A nanobody against 7,8-dihydroneopterin aldolase

The target, 7,8-dihydroneopterin aldolase: MDKVYVTGLKVDAYIGVYDWEHEQTQPLILDLEMDWDHRKAAESEQLNDALDYDALSQAVIQFIQARPRALIETIAEEVAQLILQQFKTPRVRVKVAKPQAVPAAQYTAVEIVRSQVR

The starting nanobody, numbered straight along its chain: DVQLVESGGGLVQPGGSLRLSCAASGFTSDTWLMGWFRQAPGKEREFIGAIFVLVGIPFYAISEKGRFTISRDNSKNTLYLQMNSLRPEDTAVYYCAKADEVPKDIRKDYDYWGQGTLVTVSS

Structure prediction before any mutation:
């Protein structure tokens, strides 16, 4: 299946369960992969036939920043739902990385795959 | 022809509860956000909270202390604001607002506004 990628999307978010995590943002890094058939856009050259990855990226940033979450698992699940419902992709892969979770690690991350429910 | 009509305002005693409604009509396309604002006399308009319409996930002003709840009835195109434990400081005109596209600021930049409904909290 053809794909659209948004890779390394940086989002400063309130994330975590500790008191200090409620008082300041932490960077999150998202990798997004959306199923999207490119043939129609390639033939028509109409922007409306392509997945609008700029609008998608802005929407994801705003959505994560709208409220705090305790777990990056929650962010991954909610972002997948947003993308599926708002941007009409049949399938999305969402990876959410938290660089500051384990100081000895470059990051910890969760990754999920979700599809439209028929 | 988007129209937003608020209702349910009125006089209520401190500690009371009130549910505001916003009936929306003229929608022809995707809606990103619907939200509630208020404006007390002589003050700037204040964001209360909003809902990401398609996923049904609400969020609230940072100052919100959990007394207000936003919900939406998709079958009626109606946004609700449930207000509990009301205080005299909550006296204001309450506005419903709608954003069709991703705004620059989700706490300010809404495209369509209702005319407002007055809530008075007094003994």
């Amino acid at each position: 299946m053809d794909k659209v990628y948004v890779t390394g999307l940086k989002v400063d978010a309130y994330i975590g369960v500790y008191d200090w995590e409620h008082e300041q943002t932490q960077p999150l890094i998202l990798d997004l992969e959306m199923d999207w058939d490119h043939r129609k856009a390639a033939e028509s050259e109409q922007l409306n036939d392509a997945l609008d990855y700029d609008a998608l990226s802005q929407a994801v940033i705003q959505f994560i920043q709208a409220r705090p979450r305790a777990l990056i698992e929650t962010i991954a699940e909610e972002v997948a739902q947003l993308i599926l419902q708002q941007f009409k992709t049949p399938r999305v892969r969402v990876k959410v990385a938290k660089p500051q979770a384990v100081p000895a690690a470059q990051y910890t991350a969760v990754e999920i795959v979700r599809s439209q429910v028929r | 022809d988007v129209q937003l009509v608020e209702s349910g305002g009125g006089l209520v005693q401190p500690g009371g509860s009130l549910r505001l409604s916003c009936a929306a009509s003229g929608f022809t396309s995707d809606t990103w956000l619907m939200g509630w604002f208020r404006q007390a006399p002589g003050k700037e308009r204040e964001f209360i909270g909003a809902i990401f319409v398609l996923v049904g996930i609400p969020f609230y002003a940072i100052s919100e202390k959990g007394r207000f709840t936003i919900s939406r009835d998709n079958s009626k195109n109606t946004l609700y604001l449930q207000m509990n434990s009301l205080r005299p400081e909550d006296t204001a005109v309450y506005y419903c607002a709608k954003a069709d596209e991703v705004p620059k600021d989700i706490r300010k930049d809404y495209d369509y506004w209702g005319q407002g409904t007055l809530v008075t909290v007094s003994s």

All structures and shifts in binding described here come from prediction, not measurement.

1. The binder's F59, in CDR2, rests against the target's A66, so what does F59Q do? Predicted binding is greatly reduced, and the starting design remains the running best. The variant cannot be placed reliably on the target. Alanine's side chain is just a methyl group, and a flexible, polar glutamine probably covers it less well than a flat ring does.

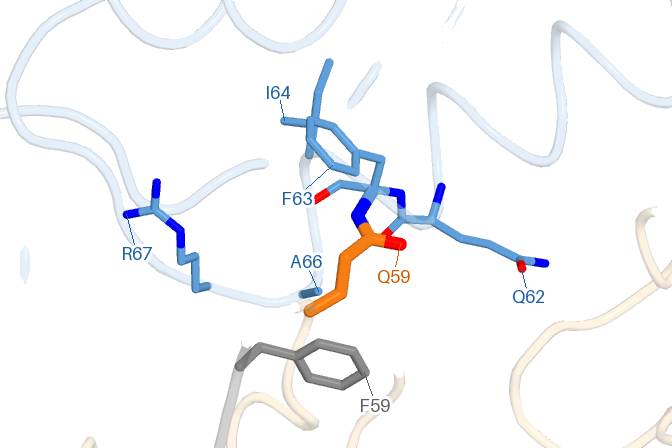
F59Q is shown near the target's F63, A66 and R67, with the old side chain gray, the new one orange and target residues blue. Dashes in these pictures mark polar contacts in a single prediction; the text counts only contacts that most of the models share.

2. The binder's F52 lies against the target's F63 and A66. What happens when F52Y adds a hydroxyl to its ring? The change reduces predicted binding and is dropped. Y52 keeps F63 but loses A66, and contacts shift elsewhere: the binder's V55 leaves the target's L82, for example, while the binder's W32 reaches the target's F87. The hydroxyl may need room or a polar partner, nudging the nanobody into a different fit.

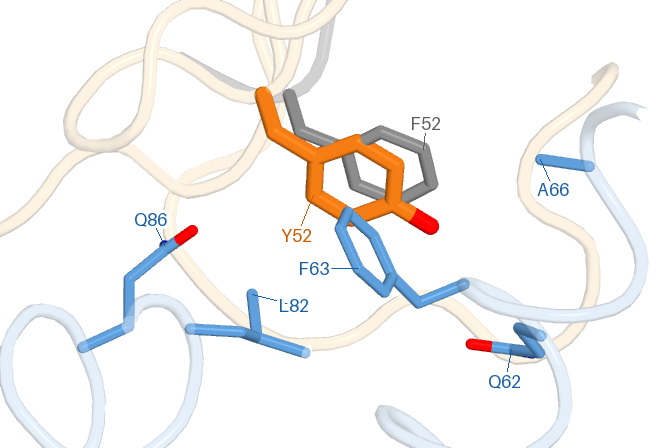
F52Y is shown with the target's Q62, F63, A66, L82 and Q86.

3. What about P58E, at a binder position that only grazes the target's R67? Predicted binding is improved, and this variant becomes the running best. It is tempting to assume a salt bridge, but the glutamate also makes only glancing contact with R67. The contacts do not explain the gain.

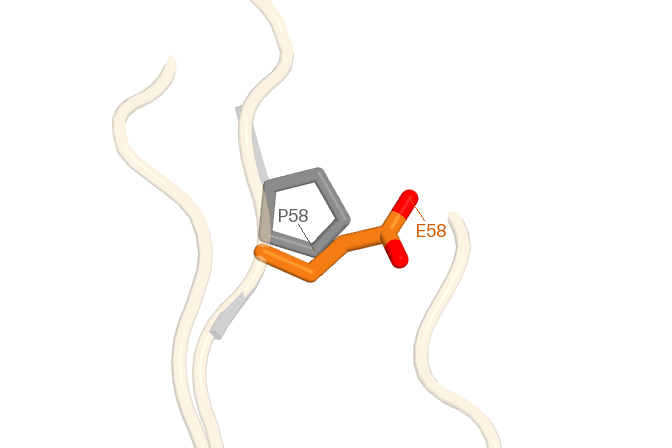
P58E is shown with no target residue near enough to be drawn.

4. In CDR1, the binder's W32 spans the target's A59, L82 and Q86. How does the smaller ring of W32H compare? Predicted binding is sharply reduced, so tryptophan stays. H32 touches Q86 and hydrogen-bonds to it, but reaches neither A59 nor L82, and the CDR3 contacts rearrange. The new hydrogen bond seems a poor trade for a broad ring covering nonpolar helix surface.

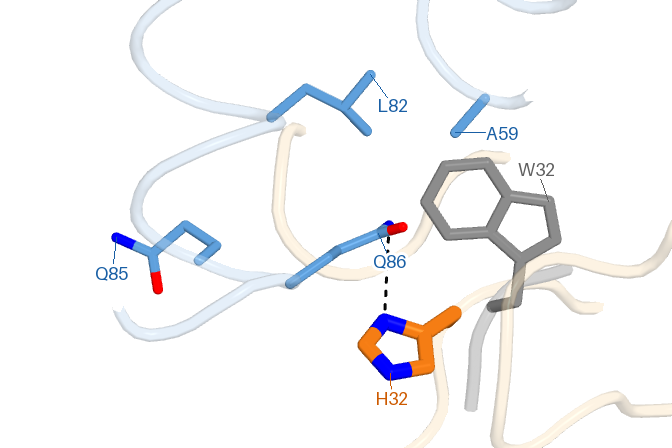
W32H is shown among the target's A59, L82, Q85 and Q86.

5. With the binder's E58 skimming the target's R67 and its F59 on the target's A66, what comes of E58D+F59Y? The pair reduces predicted binding, and neither change is kept. D58 still skims R67 and Y59 still sits on A66, so the contacts offer no explanation. The shorter acid, the added hydroxyl or both could be responsible.

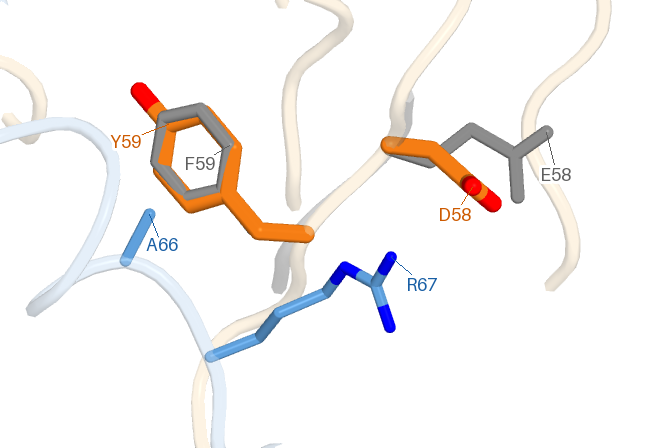
E58D+F59Y is shown beside the target's A66 and R67.

6. The binder's L54 leans on the target's Q85 and Q86, while its A99, in CDR3, has no lasting contact with the target. How does L54M+A99V fare? Predicted binding is improved, and both changes join P58E in the running best. M54 meets the same glutamines, V99 remains without a steady target contact, and the binder's W32 gains a hydrogen bond to the target's Q62. Flexible methionine may settle better along the glutamines, or valine may support CDR3 from within, but their effects cannot be separated here.

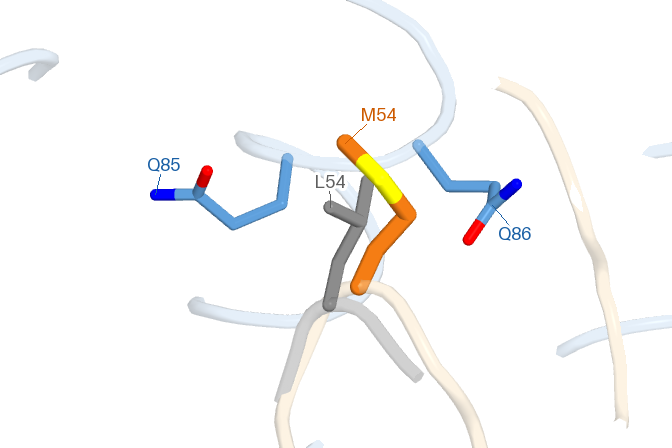
L54M is shown against the target's Q85 and Q86.

7. In the running best, D30 hardly reaches the target's Q86, while I57 lies against the target's F63, R67 and E78. What would you expect from D30N+I57A? Predicted binding is reduced, and the pair is set aside. N30 stays at the fringe of Q86, and A57 retains only F63. The shorter reach of alanine is a plausible cause, although D30N may contribute.

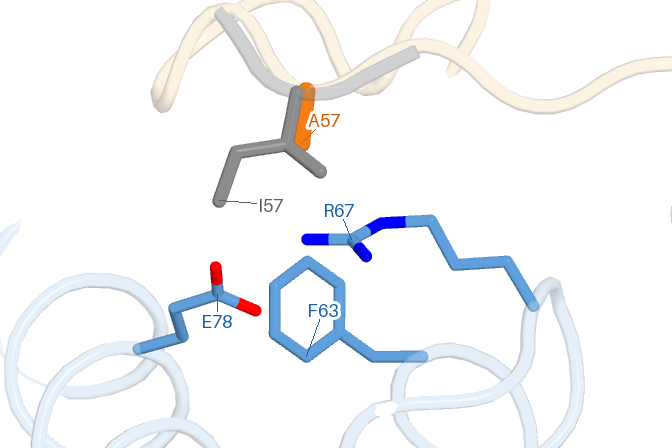
I57A is shown with the target's F63, R67 and E78.

8. The binder's I106, in CDR3, touches the target's Q62 and A66. What follows from I106P? This change improves predicted binding and is carried into the running best. P106 keeps Q62 and gives up A66, while the binder's P103 now nestles against Q62 as well as hydrogen-bonding to it. Proline restricts the backbone, so it may hold the loop in a shape that suits this helix.

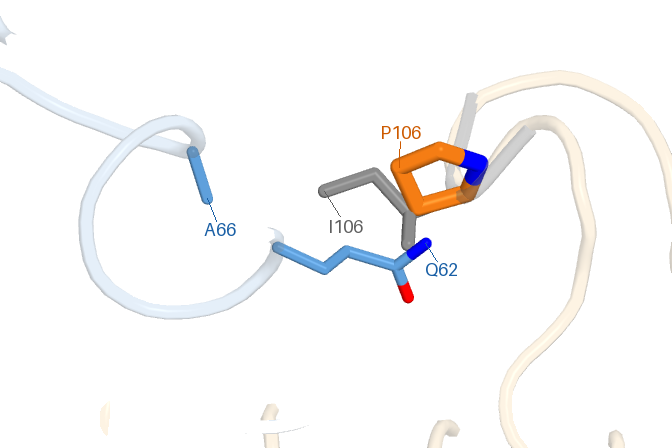
I106P is shown next to the target's Q62 and A66.

9. The binder's V102 sits against the target's Q58, A59 and Q62, and its R107 hydrogen-bonds to the backbone of the target's A66. Where does V102N+R107D lead? Predicted binding is heavily reduced, and the running best stands. No dependable bound arrangement emerges. Asparagine puts a polar group where valine fitted, and aspartate cannot donate a hydrogen bond to a backbone carbonyl as arginine can, so either change could account for the loss.

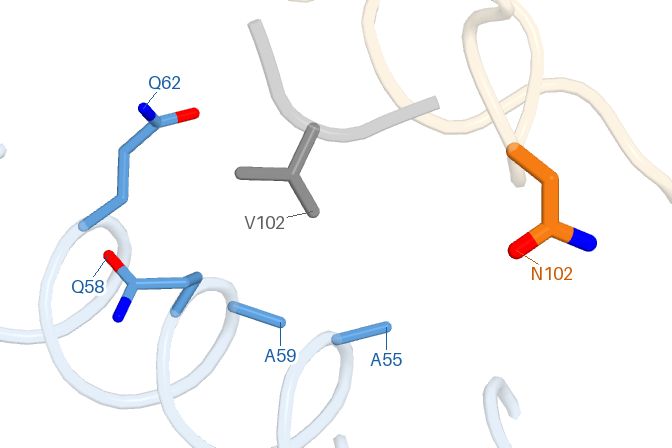
V102N is shown with the variant laid onto the earlier design's pose, near the target's A55, Q58, A59 and Q62.

10. What if I57D puts a negative charge where the binder's isoleucine meets the target's F63, R67 and E78? Predicted binding is essentially unchanged, and the running best keeps I57. D57 still touches F63 and forms salt bridges with the target's R67 and R69, but it also sits near the negative E78. Meanwhile, the binder's V55 loses the target's F63 and Q81, and its E58 loses a backbone hydrogen bond that the running best makes to R67. The gains and costs appear to cancel.

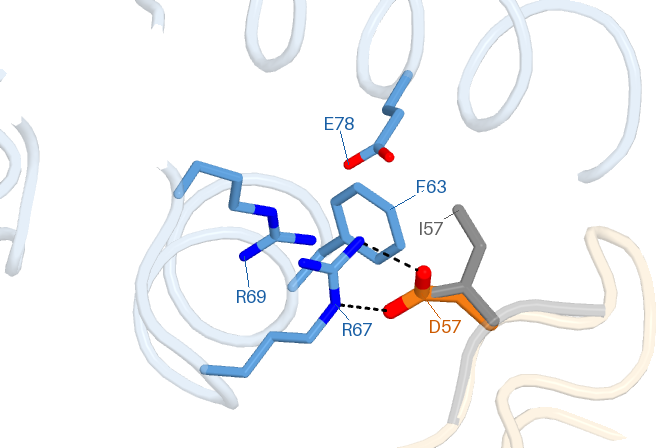
I57D is shown amid the target's F63, R67, R69 and E78.

11. The binder's V55 tucks among the target's F63, Q81 and L82. What is the effect of V55S? Predicted binding is strongly reduced, so valine is retained. The variant's position on the target is too uncertain for its contacts to be read. Serine is smaller and more polar, and probably cannot supply the hydrophobic surface that F63 and L82 favor.

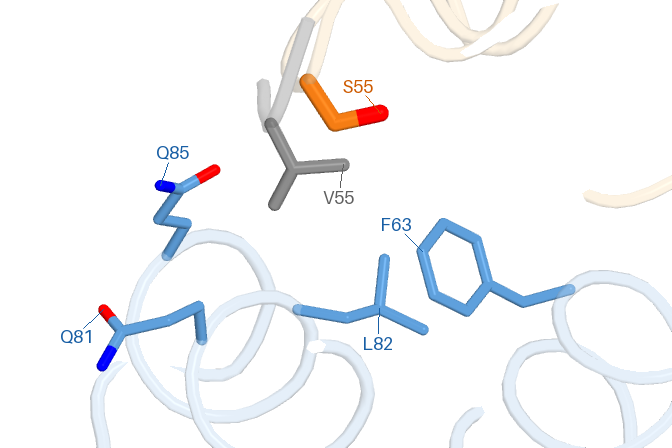
V55S is shown with the target's F63, Q81, L82 and Q85.

12. Where the binder's F59 covers the target's A66, how does the compact, branched side chain of F59V perform? It reduces predicted binding and is not adopted. V59 touches both A66 and the target's R67, yet the binder loses E58's backbone hydrogen bond to R67 and R107's hydrogen bond to the backbone of A66. The ring may help set the spacing that these neighboring bonds need.

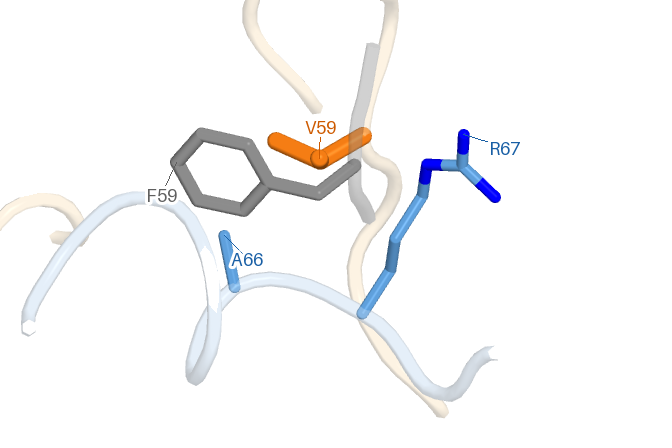
F59V is shown near the target's A66 and R67.

13. What happens when F52L swaps an aromatic side chain for an aliphatic one, where the binder meets the target's F63 and A66? Predicted binding is reduced by a wide margin, and F52 stays. No trustworthy placement is found for this variant. Taken with F52Y, the result suggests that the site prefers a flat, wholly nonpolar ring beside F63.

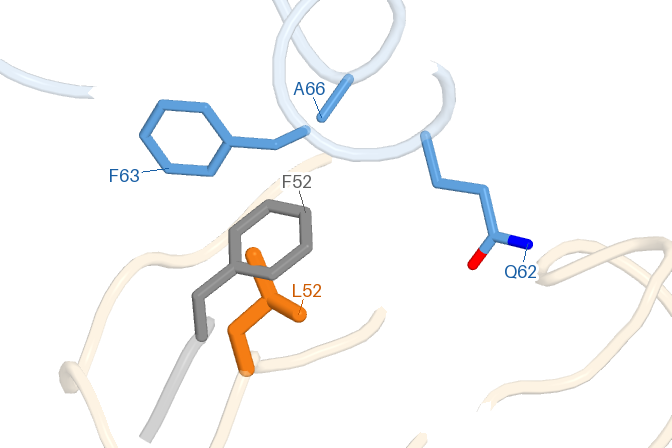
F52L is shown beside the target's Q62, F63 and A66.

14. The binder's F52 contacts the target's F63 and A66, while its P103 rests on the target's Q62 and makes a backbone hydrogen bond with it. How does F52M+P103V turn out? Predicted binding is greatly reduced, and both changes are discarded. The modelled complex is too uncertain to interpret. Losing the ring would fit the result for F52L, but removing a proline could also loosen CDR3, so neither change can be singled out.

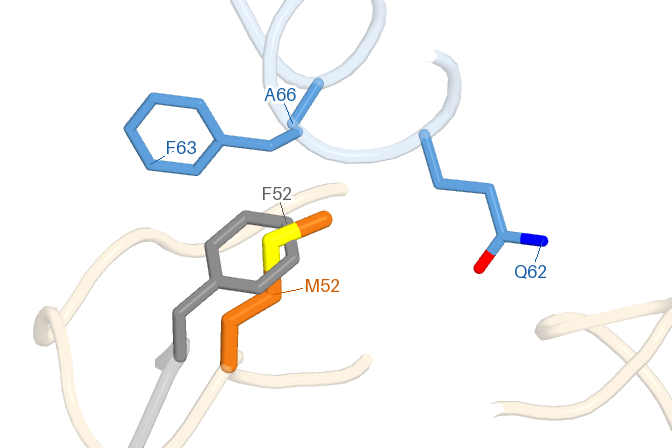
F52M is shown with the target's Q62, F63 and A66.

15. Leucine is closer to phenylalanine in size than valine is, so what does F59L do at the binder's contact with the target's A66? The change sharply reduces predicted binding, leaving the running best as it is. L59 still touches A66, but the binder's E58 loses its backbone hydrogen bond to the target's R67. Hydrophobicity alone seems insufficient here, though the contacts do not explain why leucine costs more than valine.

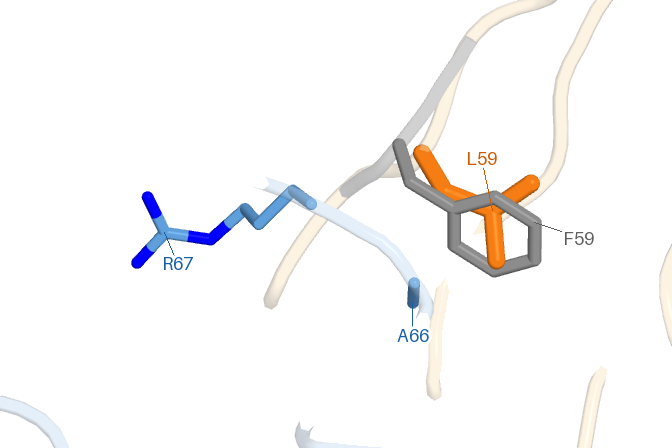
F59L is shown next to the target's A66 and R67.

16. The binder's P106 lies against the target's Q62. What does P106S bring? Predicted binding is severely reduced, so proline remains. The variant has no convincing bound position. Serine frees the backbone and offers less nonpolar surface than either proline or the earlier isoleucine, and both differences may matter.

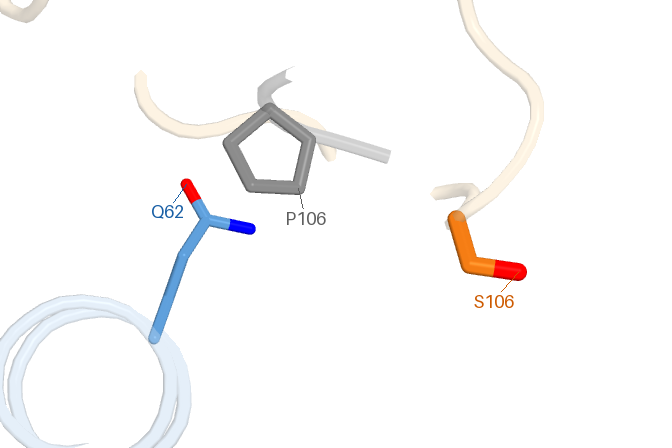
P106S is shown by the target's Q62, with the variant overlaid on the earlier design's pose.

17. What does I57P do in CDR2, where the binder's isoleucine touches the target's F63, R67 and E78? Predicted binding is reduced, and the running best holds. P57 keeps F63 and R67 but misses E78, and the binder's V55 slips away from the target's Q81. Like alanine, proline probably gives up some packing without the salt bridges that compensate in the aspartate variant.

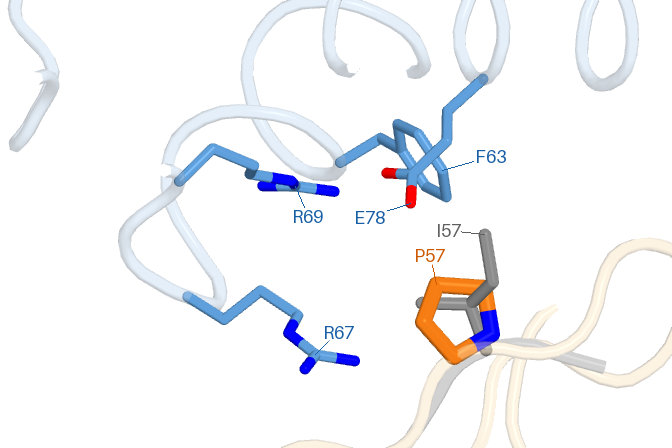
I57P is shown among the target's F63, R67, R69 and E78.

The best design overall is variant 8, which carries L54M+P58E+A99V+I106P relative to the start. Its predicted binding is greatly improved over that of the starting nanobody, and its interface is modelled with confidence.

Its sequence is: DVQLVESGGGLVQPGGSLRLSCAASGFTSDTWLMGWFRQAPGKEREFIGAIFVMVGIEFYAISEKGRFTISRDNSKNTLYLQMNSLRPEDTAVYYCAKVDEVPKDPRKDYDYWGQGTLVTVSS

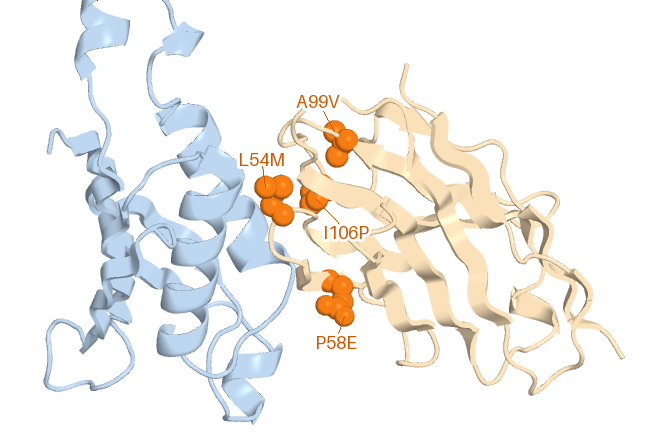
The whole final complex is shown with the target pale blue, the binder pale orange and the side chains that differ from the start as orange spheres.

What, then, does this target want from a binder? The predictions favor closely fitted, mostly nonpolar cover for the helical surface around the target's A59, F63, A66 and L82. Aromatic binder residues are central to that cover: tryptophan at 32 across A59, L82 and Q86, phenylalanine at 52 against F63 and A66, and phenylalanine at 59 on A66. Binder position 55 does best with a compact hydrophobic side chain, valine, among the target's F63, Q81 and L82. Position 57 borders charged target residues, where isoleucine's packing and aspartate's salt bridges serve about equally.

In CDR3, the predictions favor proline at 106, with the binder's V102 and P103 also gathered around the target's Q62 and its R107 bonded to the backbone of the target's A66. The evidence for V102, P103 and R107 comes only from their contacts and from paired changes. Glutamate at binder position 58 is also favored, as are M54 and V99 taken together.

The predictions argue against shrinking or removing the binder's aromatic rings, adding a hydroxyl at 52, putting serine at 55 or 106, and using alanine or proline at 57. They also suggest weighing any new hydrogen bond or salt bridge against the packing it displaces.